The target is a bacterial Smr domain-containing protein: MVKIKRETYTLEMQDVKTETRLDLHEKRVHEVEELLSKFIDRAIINDLERLVVIHGKGSGRVQREVWRYLESNPAVSSYEFAGTREGSYGATVVILK

The starting design is a 92-residue minibinder: QRRPEDYSDAELARLNAEREFLARFSEFGNRADFLEPSASDDKIRRKIDAARSQGFLLLAEFVENAFRAGDRRKLRMGLAILRDAIELARQQ

Predicted complex (target, then binder):
């Protein structure tokens, strides 16, 4: 039986940077909710407050599904299109409560 | 609430790993070397909800029970374990 020591597990986590950006621009609309919920739940557990979700400009289908999900998530304080340096209308900045 | 026979083999393996983590850390959880939670009660509640959403049912229950009991030591331990567990799961 293999056991994971608390100290060893903590050391592995200390070496991993927590991502604040999620790239969905090549994903299909039906993949958005699962990927985005995992990203936001991980961010909540890690005490992150500001996230960037890249969805692309295209037809707007991915962007609309992203905004639909963000509107439904009670942990989200606000969201808006990113500034020019963060992807403009191809990305959304998410602020968590 | 799902019953054990409703879970896949991978889900059962995760639940067993959660149980083993909790048993190990509870045995040594009287140490005061965990960081104090910086989160408000609302943020702790949201972390519990996020853990359940991601399938960490035993860890979420542990954290919630510690939170309701006002047991700050167990709460800090549970939150630290949860953070480690979700990061390990993302890497696999």
């Amino acid at each position: 039986m293999v056991k994971i020591k608390r100290e060893t597990y903590t050391l592995e986590m200390q070496d991993v940077k927590t991502e604040t950006r999620l790239d969905l621009h090549e994903k299909r609309v039906h993949e958005v909710e699962e990927l985005l919920s995992k990203f936001i739940d991980r961010a909540i557990i890690n005490d992150l407050e500001r996230l960037v979700v890249i969805h692309g400009k295209g037809s707007g289908r991915v962007q609309r599904e992203v905004w639909r999900y963000l509107e439904s998530n009670p942990a989200v304080s606000s969201y808006e299109f990113a500034g020019t340096r963060e992807g403009s209308y191809g990305a959304t900045v998410v602020i968590l409560k | 609430q799902r019953r054990p026979e409703d879970y896949s083999d991978a889900e059962l393996a995760r639940l067993n790993a959660e149980r083993e983590f909790l048993a190990r850390f509870s045995e040594f959880g009287n140490r005061a070397d965990f960081l104090e939670p910086s989160a408000s009660d609302d943020k702790i509640r949201r972390k519990i909800d996020a853990a359940r959403s991601q399938g960490f049912l035993l860890l979420a229950e542990f954290v919630e029970n510690a939170f309701r009991a006002g047991d700050r030591r167990k709460l800090r331990m549970g939150l630290a374990i949860l953070r480690d567990a979700i990061e390990l799961a993302r890497q696999q």

The site centres on a target helix that presents hydrophobic Ile44 and Ile45 among polar Lys38, Asp41, Arg42 and Asn46, with acidic Asp47 and Glu49 in the loop beyond. The binder meets this surface with its second and fourth helices. All structures here are computed, and every statement about binding is a prediction drawn from a modeled interface, not a measurement.

## Variant 1: Ala50→Lys

The first mutation is Ala50→Lys in binder helix 2, where the alanine rests against the target's Asp41, Ile44 and Ile45. Predicted affinity decreases sharply, and the variant finds no reliable pose. Although Asp41 offers an opposite charge, there is probably too little room for a long side chain here.

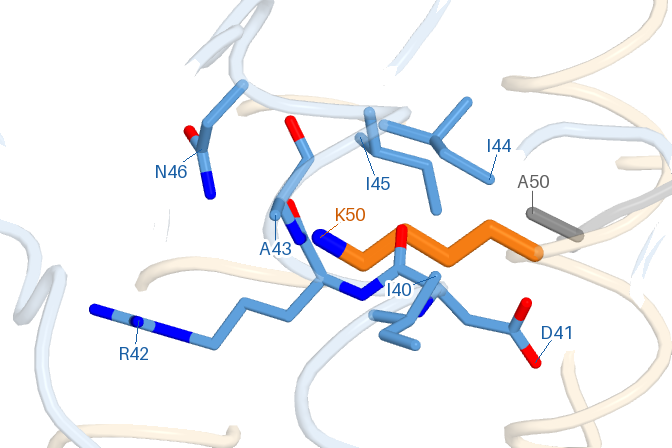
Ala50→Lys laid onto the earlier pose near target Asp41, Ile44 and Ile45, with the old side chain gray, the new one orange and target residues blue. The close-ups each come from a single predicted structure, whose polar contacts are dashed; the text counts only contacts that most of the models share.

## Variant 2: Phe21→Val

Phe21→Val shrinks a helix 1 residue that has no consistent contact with the target. The mutation is predicted to strengthen binding and is carried forward. The pose shifts, and the valine just grazes target Tyr9. So faint a contact hardly explains the gain; removing the ring may let the binder settle differently.

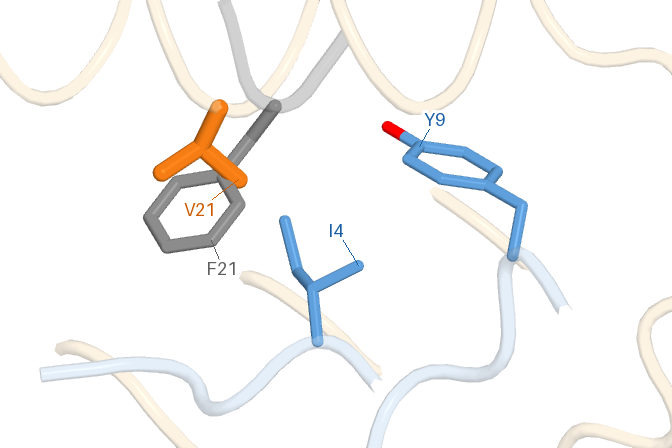
Phe21→Val with target Ile4 and Tyr9.

## Variant 3: Leu22→Phe

Next door, Leu22→Phe enlarges another residue that lies clear of the target. Predicted affinity falls steeply. The phenylalanine makes no lasting contact either, so the interface offers no explanation, though the ring might disturb the binder's own packing.

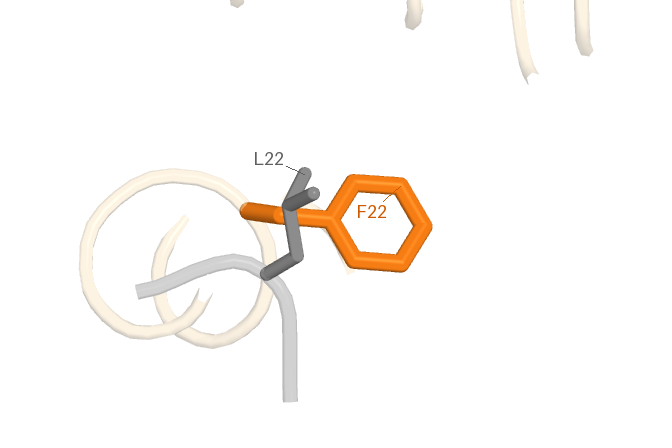
Leu22→Phe, with no target residue close enough to draw.

## Variant 4: Ser53→Arg

Ser53→Arg replaces a helix 2 serine that hydrogen-bonds to target Asp41. Predicted affinity increases, making this the best design so far. The arginine both lies against Asp41 and forms a salt bridge with it, and in the shifted pose binder Arg83 gains contact with target Ile45. Trading a neutral hydrogen bond for a charge pair is a likely source of the benefit.

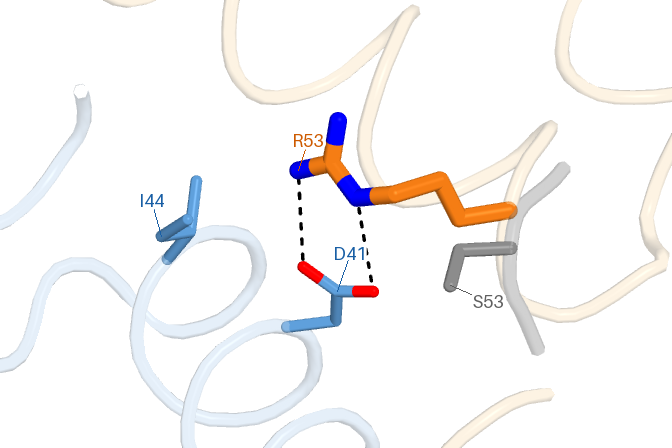
Ser53→Arg with target Asp41 and Ile44.

## Variant 5: Lys47→Phe

Lys47→Phe alters a helix 2 residue with two roles, packing against target Ile44 and pairing with target Asp47. This is predicted to weaken binding greatly, and the model can no longer place the binder with confidence. Lysine probably suits this boundary because its carbon chain covers the isoleucine while its amine reaches the acid. Phenylalanine supplies only the hydrophobic part, in a bulkier shape.

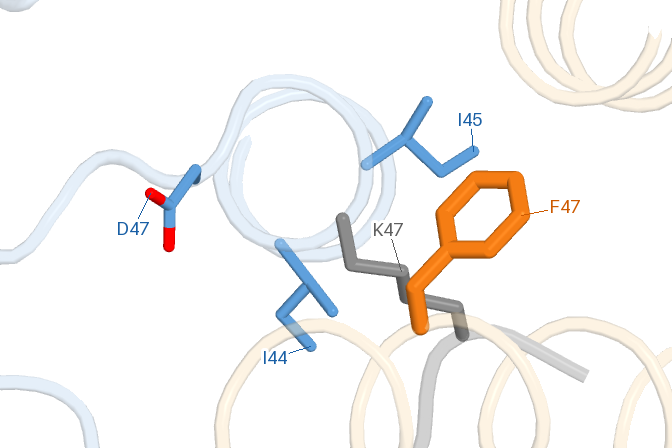
Lys47→Phe with target Ile44, Ile45 and Asp47.

## Variant 6: Phe28→Lys

Back in helix 1, Phe28→Lys puts a charge in place of a ring that has no stable target contact. Binding is predicted to strengthen, and this becomes the best design so far, carrying Val21, Lys28 and Arg53. The pose moves again, but the lysine also stays off the target. The contacts leave the gain unexplained, and the effect may be indirect.

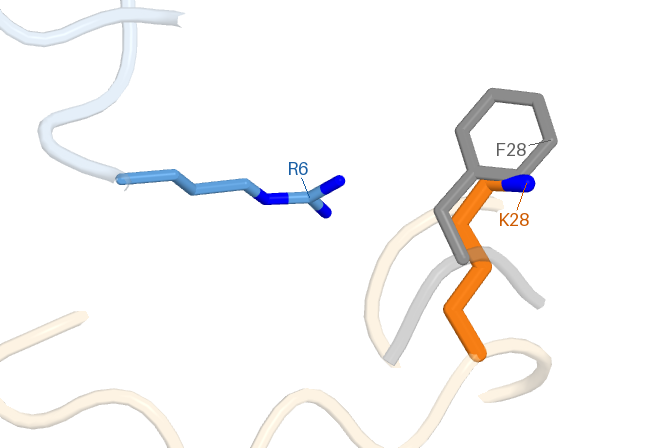
Phe28→Lys near target Arg6, with the old binder laid onto the new pose.

## Variant 7: Arg90→Leu

Arg90→Leu changes a helix 4 residue that now forms a salt bridge with target Glu19 but also lies against the like-charged target Arg42. Predicted affinity is essentially unchanged, so Arg90 stays. The leucine packs against target Lys38 and Arg42, while the pose shifts and binder Phe25 loses its contact with target Ile4. Losing an attraction and relieving a repulsion may roughly cancel.

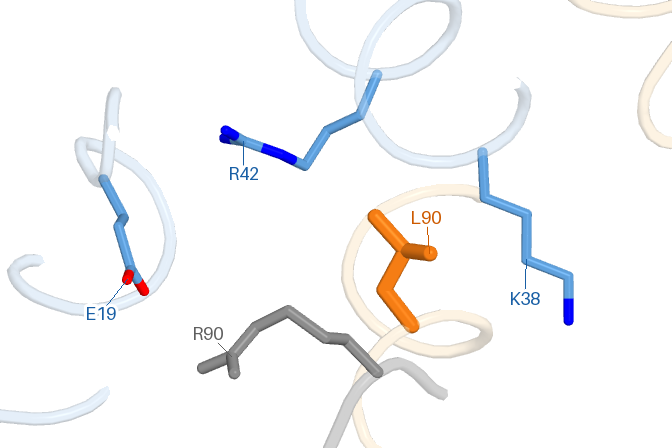
Arg90→Leu with target Glu19, Lys38 and Arg42.

## Variant 8: Arg90→Gln

Arg90→Gln puts a neutral polar group at the same spot between target Glu19 and Arg42. Again predicted affinity holds level, and the mutation is not kept. Glutamine still rests on Arg42. As the pose adjusts, binder Glu87 gains a hydrogen bond to target Thr18, and Phe25 again leaves Ile4. Three quite different side chains fare alike, perhaps because all can lie along Arg42.

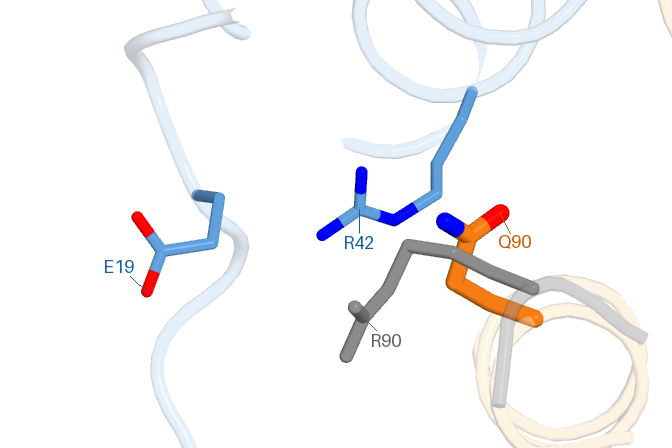
Arg90→Gln with target Glu19 and Arg42.

## Variant 9: Lys43→Glu

Lys43→Glu reverses a charge in helix 2. The lysine began in a salt bridge with target Glu49, but now only brushes that residue and the target's Asp47 and Lys97. The result is a large decrease in predicted affinity, with no dependable pose. A carboxylate facing two acids is probably repelled, since charges can interact without close packing.

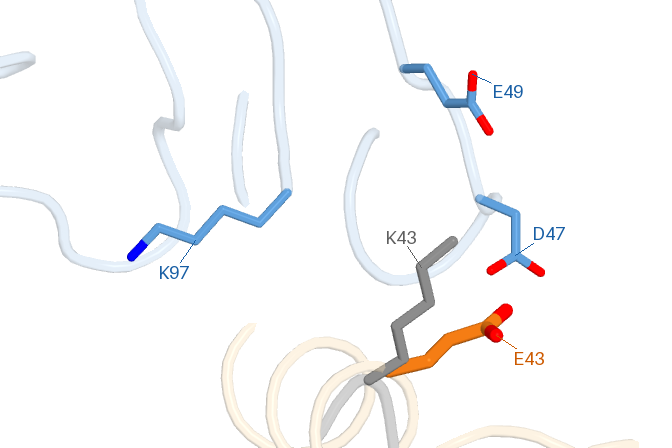
Lys43→Glu laid onto the earlier pose near target Asp47, Glu49 and Lys97.

## Variant 10: Asn30→Arg

Asn30→Arg falls in a binder loop, at a residue without regular target contact. It makes little difference to predicted binding, and Asn30 remains. The arginine finds no partner on the target either, which fits a position outside the interface.

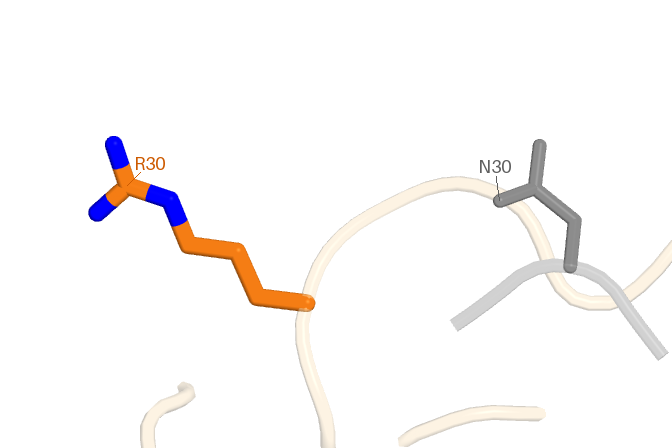
Asn30→Arg, with the old binder laid onto the new pose and no target residue near enough to draw.

## Variant 11: Arg53→Lys

Arg53→Lys keeps the positive charge of the residue that packs and pairs with target Asp41. The swap is predicted to weaken binding severely. Lysine still touches Asp41, but the salt bridge is gone. Arginine's longer reach and broad guanidinium group probably engage this carboxylate in a way that a single amine cannot.

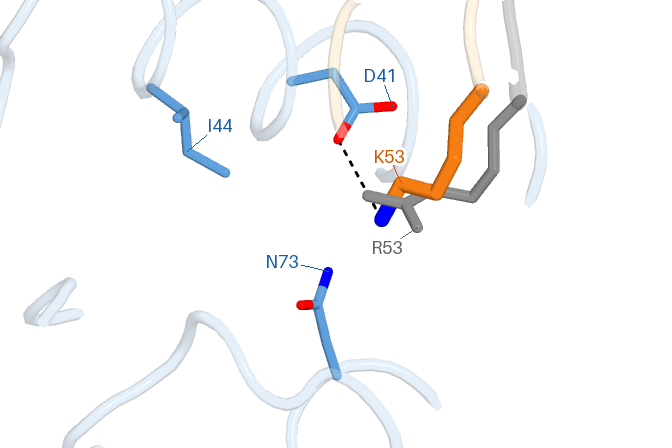
Arg53→Lys with target Asp41, Ile44 and Asn73.

## Variant 12: Arg24→Lys

Arg24→Lys makes the same exchange in helix 1, where the arginine only skims target Val2 and Ile4. Predicted affinity stays about where it was, and Arg24 is retained. In a shifted pose the lysine skims target Tyr9, and binder Phe25 comes off Ile4. With no salt bridge to the target at stake, the two bases seem interchangeable.

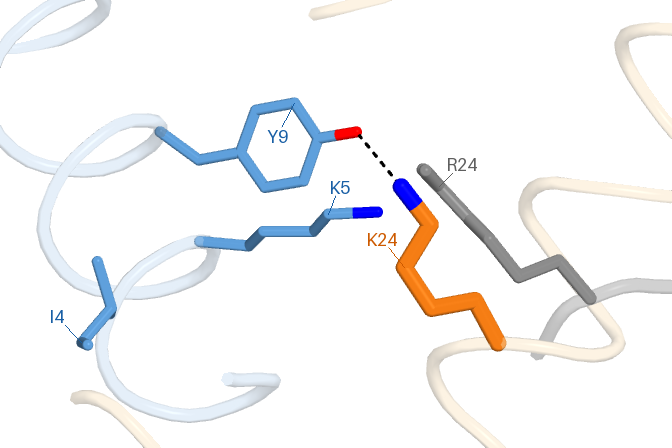
Arg24→Lys with target Ile4, Lys5 and Tyr9.

## Variant 13: Leu82→Ile

Leu82→Ile reshapes a helix 4 side chain that packs against target Ile45. Predicted affinity decreases. The isoleucine still contacts Ile45, so no lost partner accounts for this. Branching next to the backbone may fit the space, or the helix, less well.

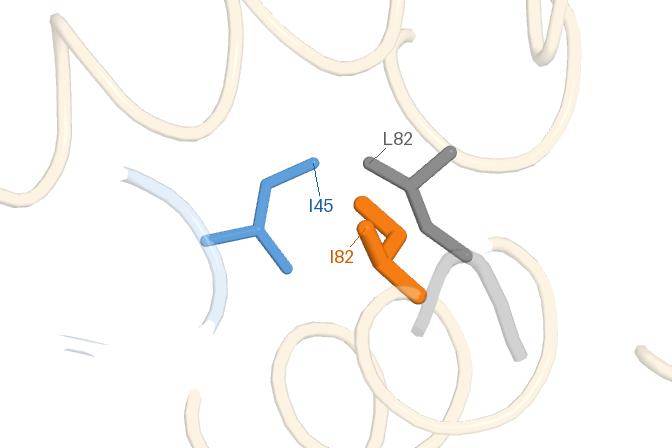
Leu82→Ile with target Ile45.

## Variant 14: Lys28→Tyr

Lys28→Tyr returns a ring to position 28, where the lysine does not engage the target. The mutation is predicted to weaken binding. Tyrosine gains a contact with target Arg6, but binder Arg53 no longer packs against Asp41, so a peripheral contact may come at the expense of a central one. Both aromatic residues tried here fare worse than lysine.

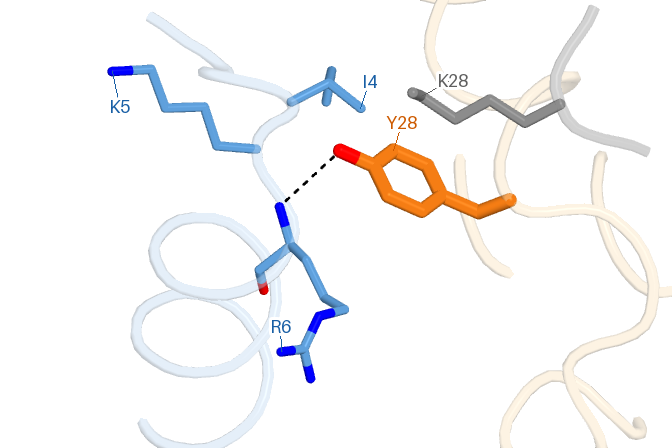
Lys28→Tyr near target Ile4, Lys5 and Arg6, with the old binder laid onto the new pose.

## Variant 15: Arg83→Lys

Arg83→Lys shortens a helix 4 residue that lies against target Ile45. Predicted binding is much the same, and the arginine is kept. The pose shifts, and lysine contacts both Ile45 and target Asn46. This position probably contributes through the carbon chain that both residues offer.

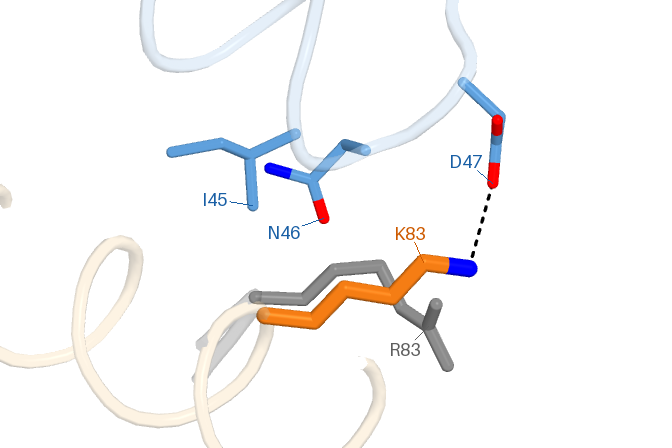
Arg83→Lys near target Ile45, Asn46 and Asp47, with the old binder laid onto the new pose.

## Variant 16: Ala50→Leu

Ala50→Leu offers a larger hydrophobic group where alanine meets target Asp41, Ile44 and Ile45. Predicted affinity drops heavily. Leucine touches the same three residues, but the pose shifts. Binder Arg83 gains a hydrogen bond to target Asn46, while Phe25, Arg53 and Gln54 lose their packing on target Ile4, Asp41 and Lys38, respectively. Since lysine also fares badly here, size is the likely problem: the larger residue seems to wedge the surfaces apart.

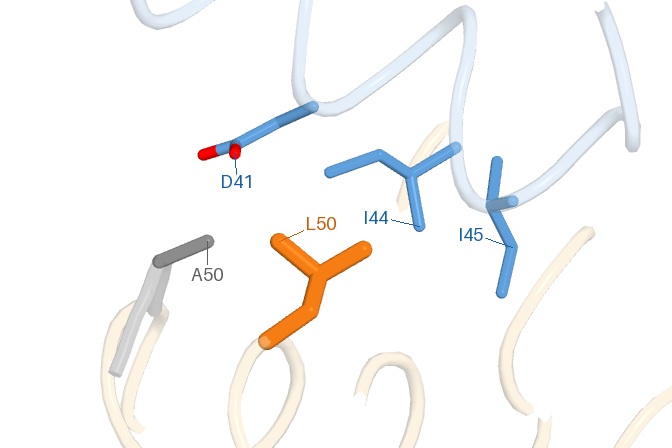
Ala50→Leu with target Asp41, Ile44 and Ile45.

## The final design

The best design overall is variant 6, which combines Phe21→Val, Ser53→Arg and Phe28→Lys: QRRPEDYSDAELARLNAEREVLARFSEKGNRADFLEPSASDDKIRRKIDAARRQGFLLLAEFVENAFRAGDRRKLRMGLAILRDAIELARQQ

Its predicted affinity is far higher than that of the starting design, and its interface is modeled with confidence. Beyond the central site, it also covers the target's N-terminus: binder Val21 contacts Val2, Phe25 contacts Ile4, Phe34 contacts Ile4 and Lys5, and Leu88 contacts Met1 and Val2.

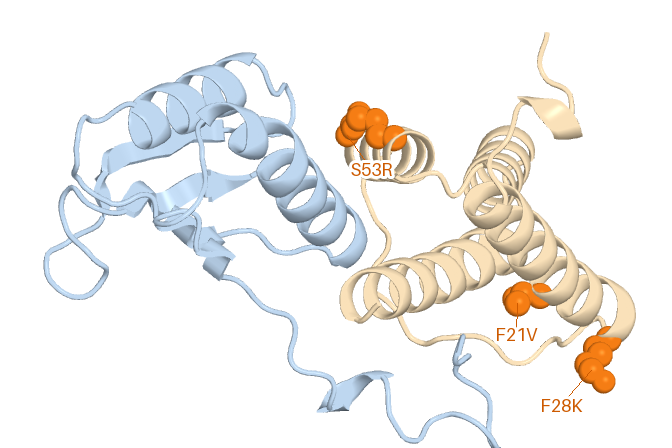
The whole final complex, with the target pale blue, the binder pale orange and side chains that differ from the start as orange spheres.

## What this target wants

The predictions favor a close fit around target Ile44 and Ile45, with a small alanine at binder position 50 and leucine rather than isoleucine at 82. Along the acidic edge they favor positive residues: Arg53 for target Asp41, Lys47 for Asp47, and Lys43 near Asp47 and Glu49. Binder Gln54 also hydrogen-bonds to target Asp41, Ile86 packs on Arg42 and Ile45, and Glu87 pairs with Arg42, though none of these three is tested by mutation.

Binder positions 24, 30, 83 and 90 tolerate the substitutions tried, and the contact between Phe25 and target Ile4 looks dispensable. The predictions argue against bulk at 50, an acid at 43, phenylalanine at 47 and lysine in place of Arg53. In helix 1 they favor Val21, Leu22 and Lys28 over the aromatic residues tried at those positions.